Interviewer: The target is a hemerythrin-like domain-containing protein from Gammaproteobacteria, and the binder is a 75-residue minibinder.

Target sequence: MPILWRPQLTTGNDQIDQDHKYLFCIFNCIEMALSSPDQVKHIPLFFKQLLAYTDEHFVREEGIQLEIGYSGYLAHKMEHQRILERLQELNDKVQKIAASEQGLSAEILAEGGLDKHILALARSWIVDHVAKMDTGFLPYMKKNPSNFY

Starting binder sequence: MKEKTRKEVERLLREIRRLYEKNKDRMSPRYREEFEFAIRQLERILRGEIEPSPKLLRVLRNQVADKAKEVAALQ

The predicted pose of the binder on its target:
Amino acid sequence: MPILWRPQLTTGNDQIDQDHKYLFCIFNCIEMALSSPDQVKHIPLFFKQLLAYTDEHFVREEGIQLEIGYSGYLAHKMEHQRILERLQELNDKVQKIAASEQGLSAEILAEGGLDKHILALARSWIVDHVAKMDTGFLPYMKKNPSNFY
Amino acid sequence: MKEKTRKEVERLLREIRRLYEKNKDRMSPRYREEFEFAIRQLERILRGEIEPSPKLLRVLRNQVADKAKEVAALQ
């Protein structure tokens, strides 16, 4: 099931909203690739992109939080570190399998539910993080232009 | 690190520790983790592991103030 960005998810900051939209798109690409045996070969690239972009996004978000004096900064940073650790663990598994002589296949991704873990993690952090933590910016961002960065 | 900055970080650390120790029994596990993380970051600043920029000091002041209000509301 694809994840769609909706106006209720706005943080009040244009750059952060664009980041969330892009992360949704990367997740949707991963979900589609996992559902098609001939597209599974792209999972290592898509997941590497998800990890890299998530890291870049967290840096941008934390920088904005510092600029506006957001009192939730440390709580967000703590959650960001947890998300990155879990993404890194899954990426390491995906890359290791892809580099093996056997390579990546739908059957191998299904072993031990790795495909389900990838989807659950990405959906959980994307939906929960965006809906719960980041939208808490709105009161602070109303005091600033939406293109503040 | 400037002496003024060090004194401010030490004051924030004392306050957040006091709030935590007095109230931790009434905190959810997630809320306790937030305090513990904040305490660790303040300790790292004092050890020279994190640079205490003016922007970082501002968010730390705001966080300690907000947590004091939130803890008071637990009454």
């Amino acid at each position: 099931m694809p994840i769609l960005w909706r106006p209720q998810l706005t943080t009040g900051n244009d750059q952060i909203d664009q980041d969330h939209k892009y992360l949704f798109c990367i997740f949707n690409c991963i979900e589609m690739a996992l559902s098609s045996p001939d597209q599974v070969k792209h999972i290592p690239l898509f997941f590497k992109q998800l990890l890299a972009y998530t890291d870049e996004h967290f840096v941008r978000e934390e920088g904005i939080q510092l600029e506006i004096g957001y009192s939730g900064y440390l709580a967000h940073k703590m959650e960001h570190q947890r998300i990155l650790e879990r993404l890194q663990e899954l990426n390491d598994k995906v890359q290791k399998i892809a580099a093996s002589e056997q390579g990546l296949s739908a059957e191998i991704l299904a072993e031990g539910g790795l495909d389900k873990h990838i989807l659950a993690l990405a959906r959980s952090w994307i939906v929960d993080h965006v809906a719960k933590m980041d939208t808490g910016f709105l009161p602070y961002m109303k005091k600033n232009p939406s293109n503040f960065y | 690190m400037k002496e003024k900055t060090r004194k401010e970080v030490e004051r924030l650390l004392r306050e957040i520790r006091r709030l935590y120790e007095k109230n931790k029994d009434r905190m959810s596990p997630r809320y306790r983790e937030e305090f513990e993380f904040a305490i660790r970051q303040l300790e790292r600043i004092l050890r020279g592991e994190i640079e205490p920029s003016p922007k970082l000091l501002r968010v730390l002041r705001n966080q300690v103030a907000d947590k004091a209000k939130e803890v008071a509301a637990l009454q």

Where do the two meet?

Designer: The binder's second and third helices face target residues Q65 to R82, where a loop from G69 to G72 joins two helical stretches. The site offers hydrophobic side chains (L66, Y73, L74, M78) alongside charged ones (E67, K77, E79, R82). All the structures and binding effects discussed here are computed, and none is measured.

Interviewer: The first trial is Y31L, in the binder's second helix. What happens?

Designer: It is predicted to be harmless, with no real gain. Neither tyrosine nor leucine keeps up a contact with the target, so the starting design remains the running best.

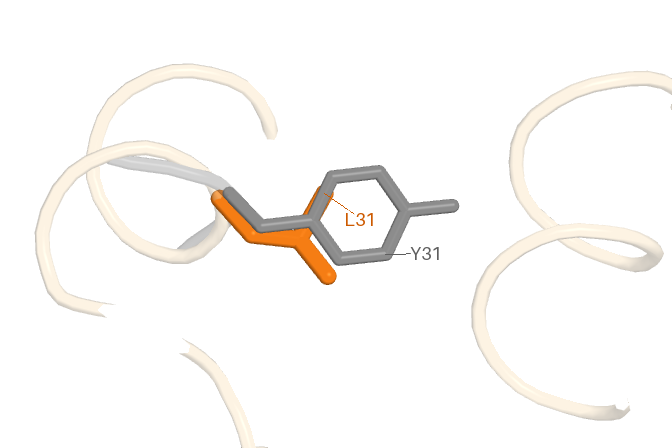
Y31L, with the old side chain gray and the new one orange; target residues would be blue, but none is near enough to draw. Dashes in these pictures mark polar contacts in a single prediction; only those that persist from model to model count as bonds in the text.

Interviewer: What about L56V/L60F, in the third helix?

Designer: The pair comes out behind in the prediction. The binder's L56 rests against the target's L66 and Y73, and its L60 against the target's L74. With one shortened and the other enlarged, the binder has no reliable placement. The hydrophobic fit may be disturbed, but neither swap can be blamed individually.

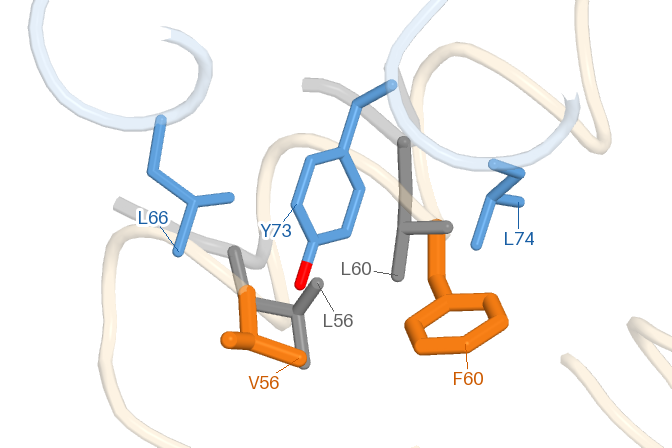
L56V/L60F beside target residues L66, Y73 and L74.

Interviewer: And Q63D, in the same helix?

Designer: The predicted effect is strongly positive. Glutamine touches the target's S71 and L74, while aspartate keeps only L74. Elsewhere, the binder's E34 reaches the target's M78, and the binder's D66 stops nestling against S71. Those contacts hardly explain so large a gain, though a shorter side chain may sit more easily beside the loop. Q63D joins the running best.

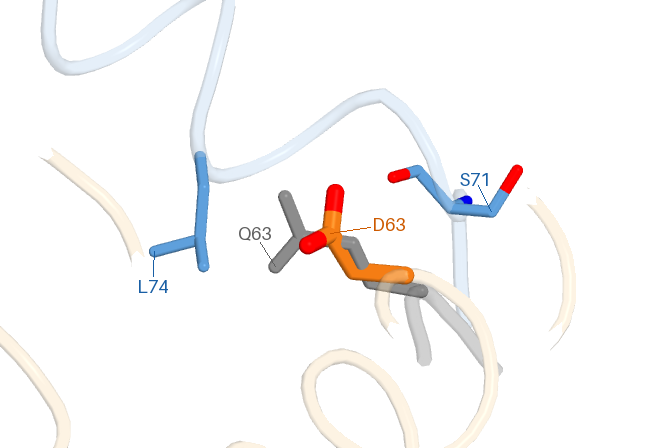
Q63D with target residues S71 and L74.

Interviewer: What does E70Q do to the binder?

Designer: The predicted effect is neutral. It removes a negative charge from a position that has no lasting contact with the target in either form, and it is not kept.

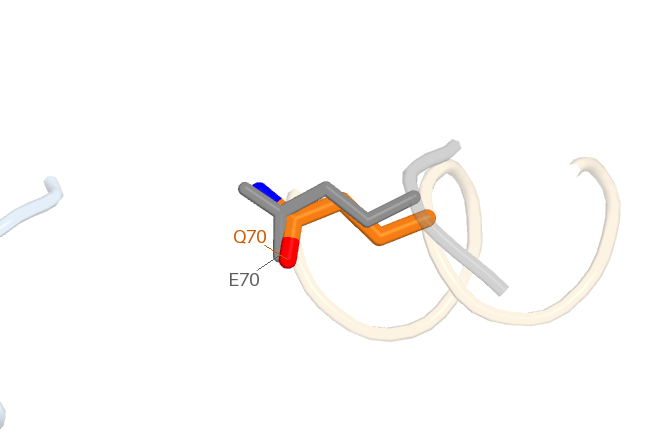
E70Q, with no target residue near enough to draw.

Interviewer: How does L60K fare?

Designer: It is predicted to be very harmful. Leucine gives the target's L74 a hydrophobic partner, and with lysine there is no dependable model of the complex. A charged group is probably costly in this nonpolar spot.

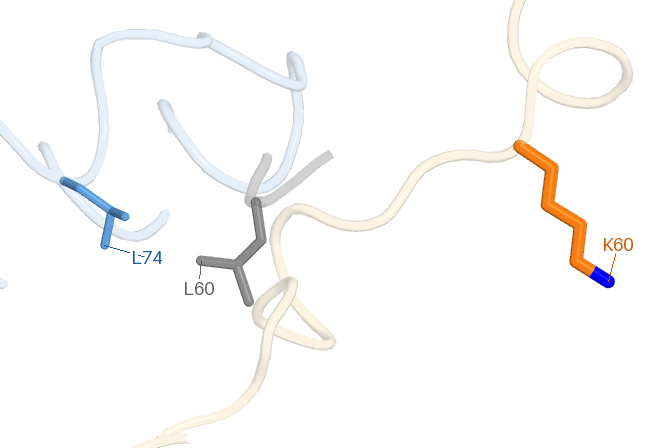
L60K laid onto the earlier design's pose, near the target's L74.

Interviewer: What about L56W?

Designer: It comes out far behind in the prediction. In the running best, leucine touches the target's Y73, whereas tryptophan touches both Y73 and L74. The added contact brings no benefit, perhaps because the large, rigid ring suits the space less well than leucine.

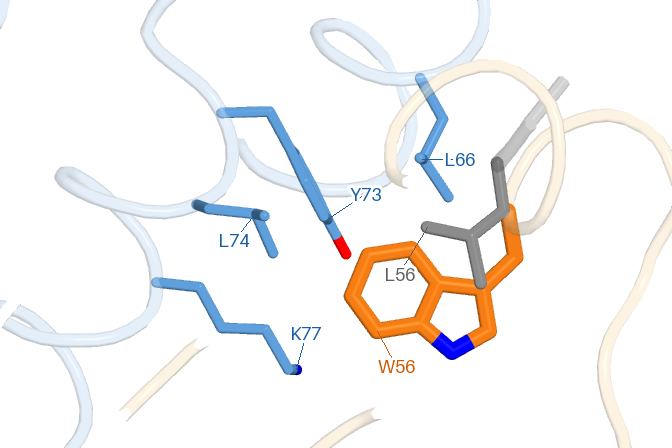
L56W among target residues L66, Y73, L74 and K77.

Interviewer: And R58M, also in the third helix?

Designer: That is inferior by the score. Arginine hydrogen-bonds to the backbone of the target's L66 and E67, where the helix ends and carbonyl oxygens are typically available. Methionine cannot donate such bonds and only grazes the target's G69. The binder's L56 also loses the target's Y73. The missing hydrogen bonds are the likely cost.

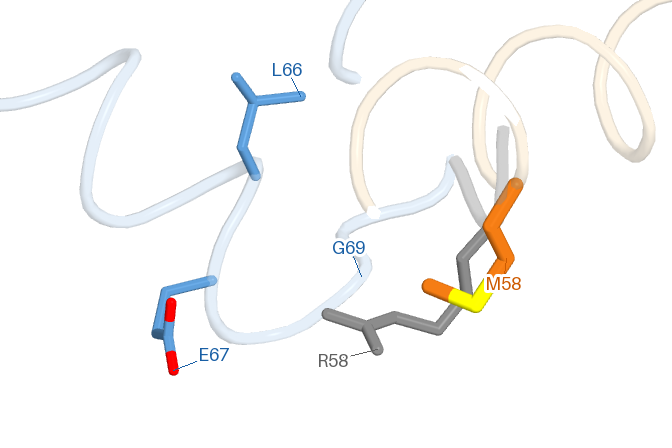
R58M with target residues L66, E67 and G69.

Interviewer: What happens with K55R?

Designer: The predicted effect is strongly negative. Lysine lies along the target's L66 and E67 and forms a salt bridge with E67. Arginine keeps the charge, yet the binder's placement becomes uncertain. Positive charge alone seems insufficient, and lysine's slimmer tip may matter.

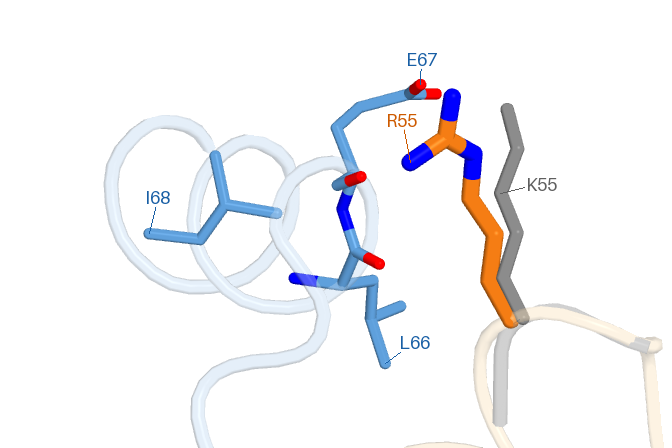
K55R laid onto the earlier design's pose, near target residues L66, E67 and I68.

Interviewer: And K55H at the same position?

Designer: It is far inferior by the score, again without a trustworthy bound arrangement. Histidine is shorter and mostly uncharged at neutral pH, so it is probably a poor substitute for lysine opposite the target's E67.

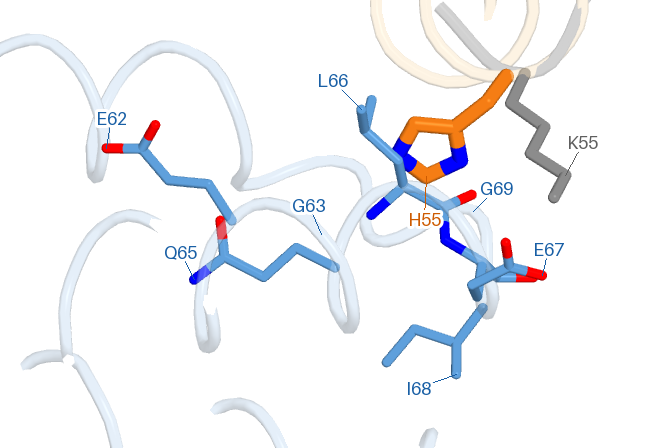
K55H laid onto the earlier design's pose, with nearby target residues including Q65, L66 and E67.

Interviewer: Back in the second helix, what does E34F do?

Designer: It comes out level in the prediction. Glutamate touches the target's M78, while phenylalanine spreads across L74, A75 and M78. The binder's D63 gains a hydrogen bond to the L74 backbone, but its R30 loses M78. The broader hydrophobic contact yields no net advantage, so glutamate stays.

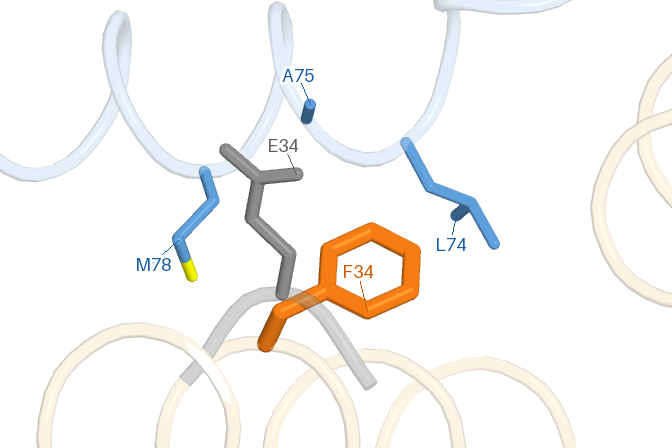
E34F facing target residues L74, A75 and M78.

Interviewer: How about K55N?

Designer: It is predicted to be harmful, though less so than arginine or histidine. Asparagine still touches the target's L66 but gives up E67 and the salt bridge, and the binder's L56 loses the target's Y73. Together, these three swaps suggest that the position needs lysine's combination of reach, shape and charge.

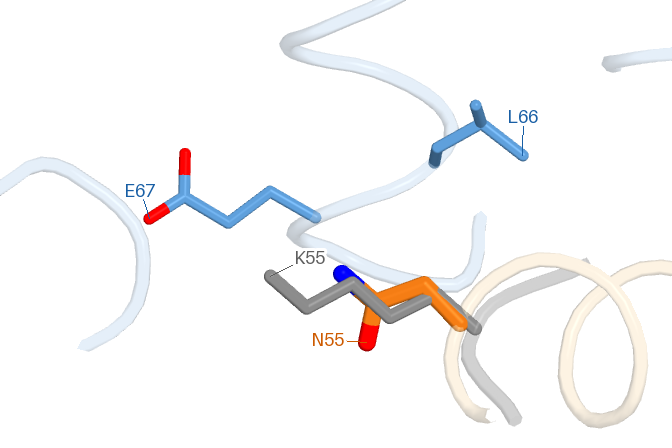
K55N with target residues L66 and E67.

Interviewer: What is the result of L60Q?

Designer: It falls far behind in the prediction. Leucine's contact with the target's L74 gives way to a complex that cannot be modelled reliably. Glutamine is uncharged, so the trouble with lysine probably goes beyond charge. Leucine's nonpolar surface and shape both seem to count.

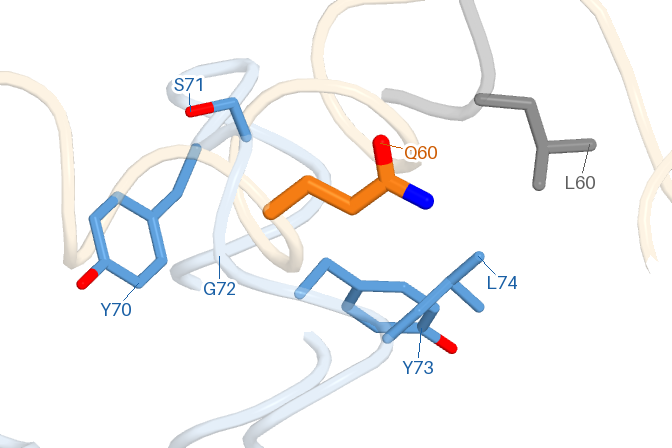
L60Q laid onto the earlier design's pose, near the target's Y70 to L74.

Interviewer: Next is Q41E/V59T, one swap in each helix. How does it do?

Designer: The pair comes out ahead in the prediction. At binder position 41, glutamine only brushes the target's L74, whereas glutamate settles against it and forms a salt bridge with the target's K77. Threonine, similar in shape to valine, keeps position 59's contacts with the target's L66, G69 and Y73. The binder's D66 again lies against the target's S71, though its R44 now sits near the similarly charged K77. The new bridge is a plausible contributor, but the credit cannot be divided. Both swaps enter the running best.

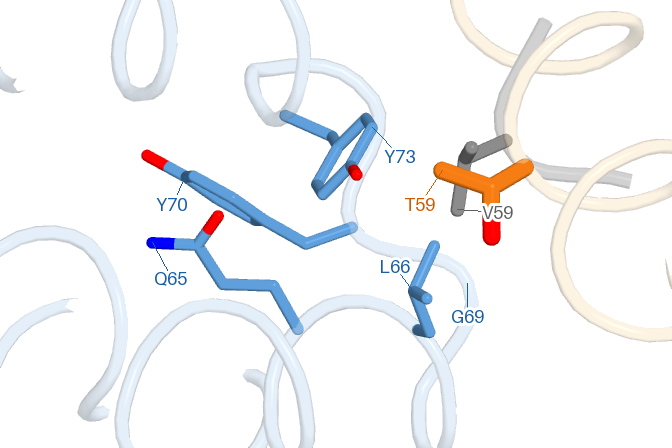
V59T with target residues Q65, L66, G69, Y70 and Y73.

Interviewer: What about E34V/E41W?

Designer: The predicted effect is large and negative. In the running best, the binder's E34 touches the target's A75, and its E41 engages the target's L74 and K77. The variant has no credible docking. Tryptophan cannot make the salt bridge and may crowd the interface, but valine could share the blame.

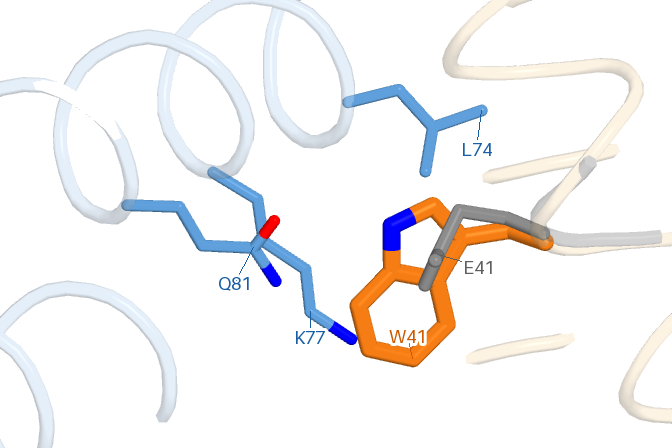
E41W laid onto the earlier design's pose, near target residues L74, K77 and Q81.

Interviewer: And D63S?

Designer: It is predicted to be harmless, but no better. Serine keeps aspartate's contact with the target's L74 and adds a hydrogen bond to the S71 backbone. The target's K77 loses both its bridge to the binder's E41 and its unfavorable proximity to the binder's R44. Position 63 apparently needs no negative charge, and a short polar side chain may be enough. Aspartate stays.

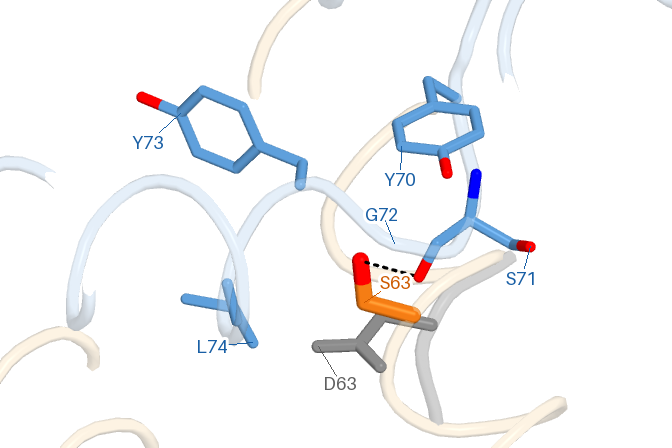
D63S beside the target's Y70 to L74.

Interviewer: What does N62L do?

Designer: It comes out behind in the prediction. Asparagine hydrogen-bonds to the backbone of the target's G69 and leans on S71, while leucine holds on to neither. The binder's E34, T59 and D66 also lose their close fit with the target's A75, G69 and S71, respectively. The amide probably helps hold the binder against the loop.

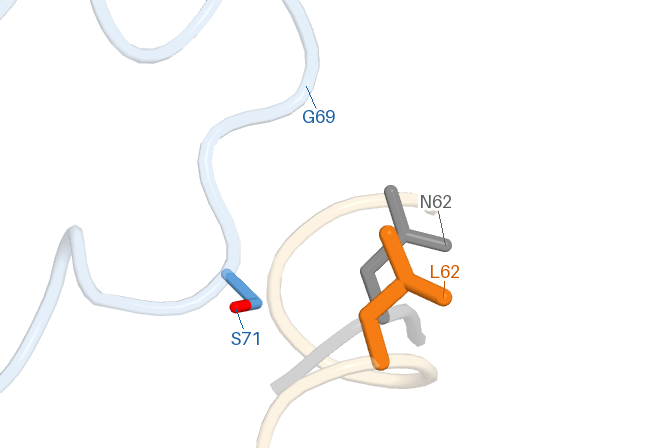
N62L with target residues G69 and S71.

Interviewer: How does F37W/K55H turn out?

Designer: It is much inferior by the score. The binder's F37 covers the target's L74, K77, M78 and Q81, and tryptophan keeps all but K77. Histidine touches the target's L66 and E67 without lysine's salt bridge. The binder's T59 gains a hydrogen bond to the L66 backbone, but its E41 and R44 no longer interact with K77, and its L56 loses the target's Y73. K55H alone is already very harmful in the prediction, so this says little about tryptophan.

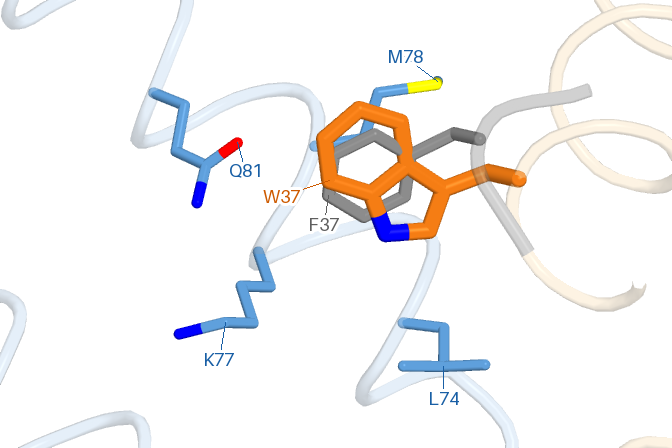
F37W with target residues L74, K77, M78 and Q81.

Interviewer: What about L56M/D63F?

Designer: The pair is predicted to be harmful. Methionine touches the target's L66 in place of leucine's partner Y73, and phenylalanine touches the target's L74 as aspartate does. The binder's K55 loses L66, while its R44 is no longer near the target's K77. A bulky ring at 63 would go against the apparent preference for short side chains, but methionine may be responsible too.

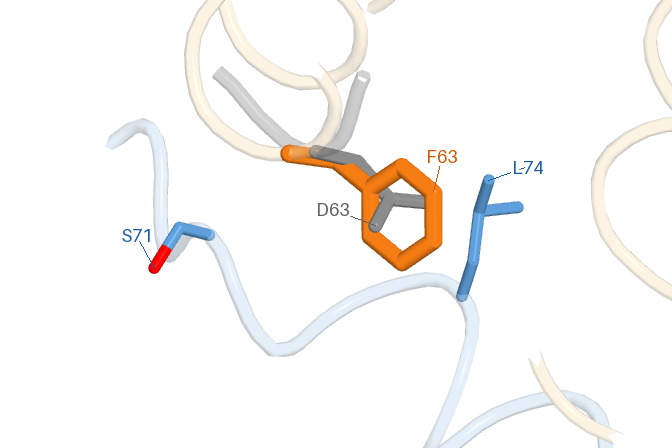
D63F with target residues S71 and L74.

Interviewer: And the binder swap D66E?

Designer: It is predicted to be helpful. Aspartate touches and hydrogen-bonds to the target's S71, while the longer glutamate keeps the contact without the bond. Meanwhile, the binder's D63 gains hydrogen bonds to the backbone of the target's Y73 and L74. The extra length may let the helix settle so that D63 makes those bonds. D66E is carried into the running best.

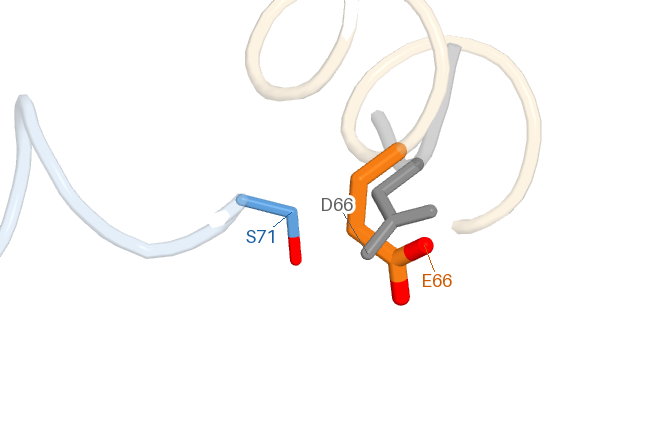
D66E next to the target's S71.

Interviewer: Which design is best overall?

Designer: The one carrying Q41E/V59T/Q63D/D66E. It comes out far ahead of the start in the prediction, and its interface is modelled with confidence.

Final binder sequence: MKEKTRKEVERLLREIRRLYEKNKDRMSPRYREEFEFAIRELERILRGEIEPSPKLLRTLRNDVAEKAKEVAALQ

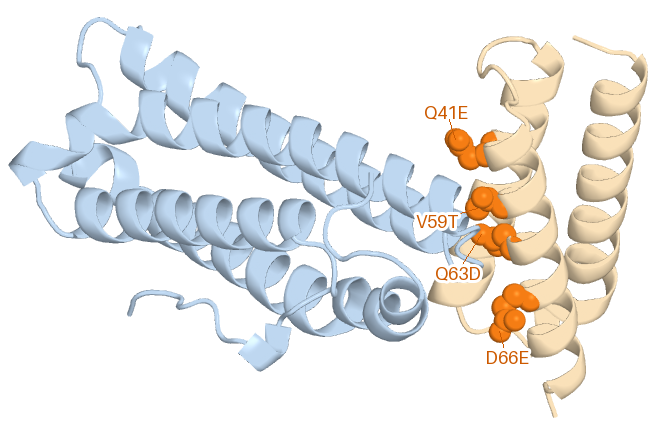
The final complex, with the target pale blue, the binder pale orange and the side chains that differ from the start as orange spheres.

Interviewer: So what does this target want from a binder?

Designer: The predictions favor a closely fitted hydrophobic center with polar contacts around it. In the center, they favor leucines at binder positions 56 and 60, against the target's L66, Y73 and L74. The binder's F37 covers the adjoining patch around the target's M78, though it is never swapped alone.

Where the target's helix ends, they favor lysine at binder position 55 for the target's E67, and arginine at 58 for the backbone. Along the loop, they favor asparagine at binder position 62, a short polar residue such as aspartate or serine at 63, and glutamate over aspartate at 66. The binder's E41 and T59 are supported only as a pair. Its R30 and E33 form modelled salt bridges with the target's E79 and R82, but are untested.

The predictions argue against polar residues at binder position 60, tryptophan at 56, replacing K55 even with arginine, and trading the hydrogen-bond donors at 58 and 62 for hydrophobic side chains. The single swaps at 31, 34 and 70 make little difference, and extra contact from a larger ring does not by itself improve predicted binding.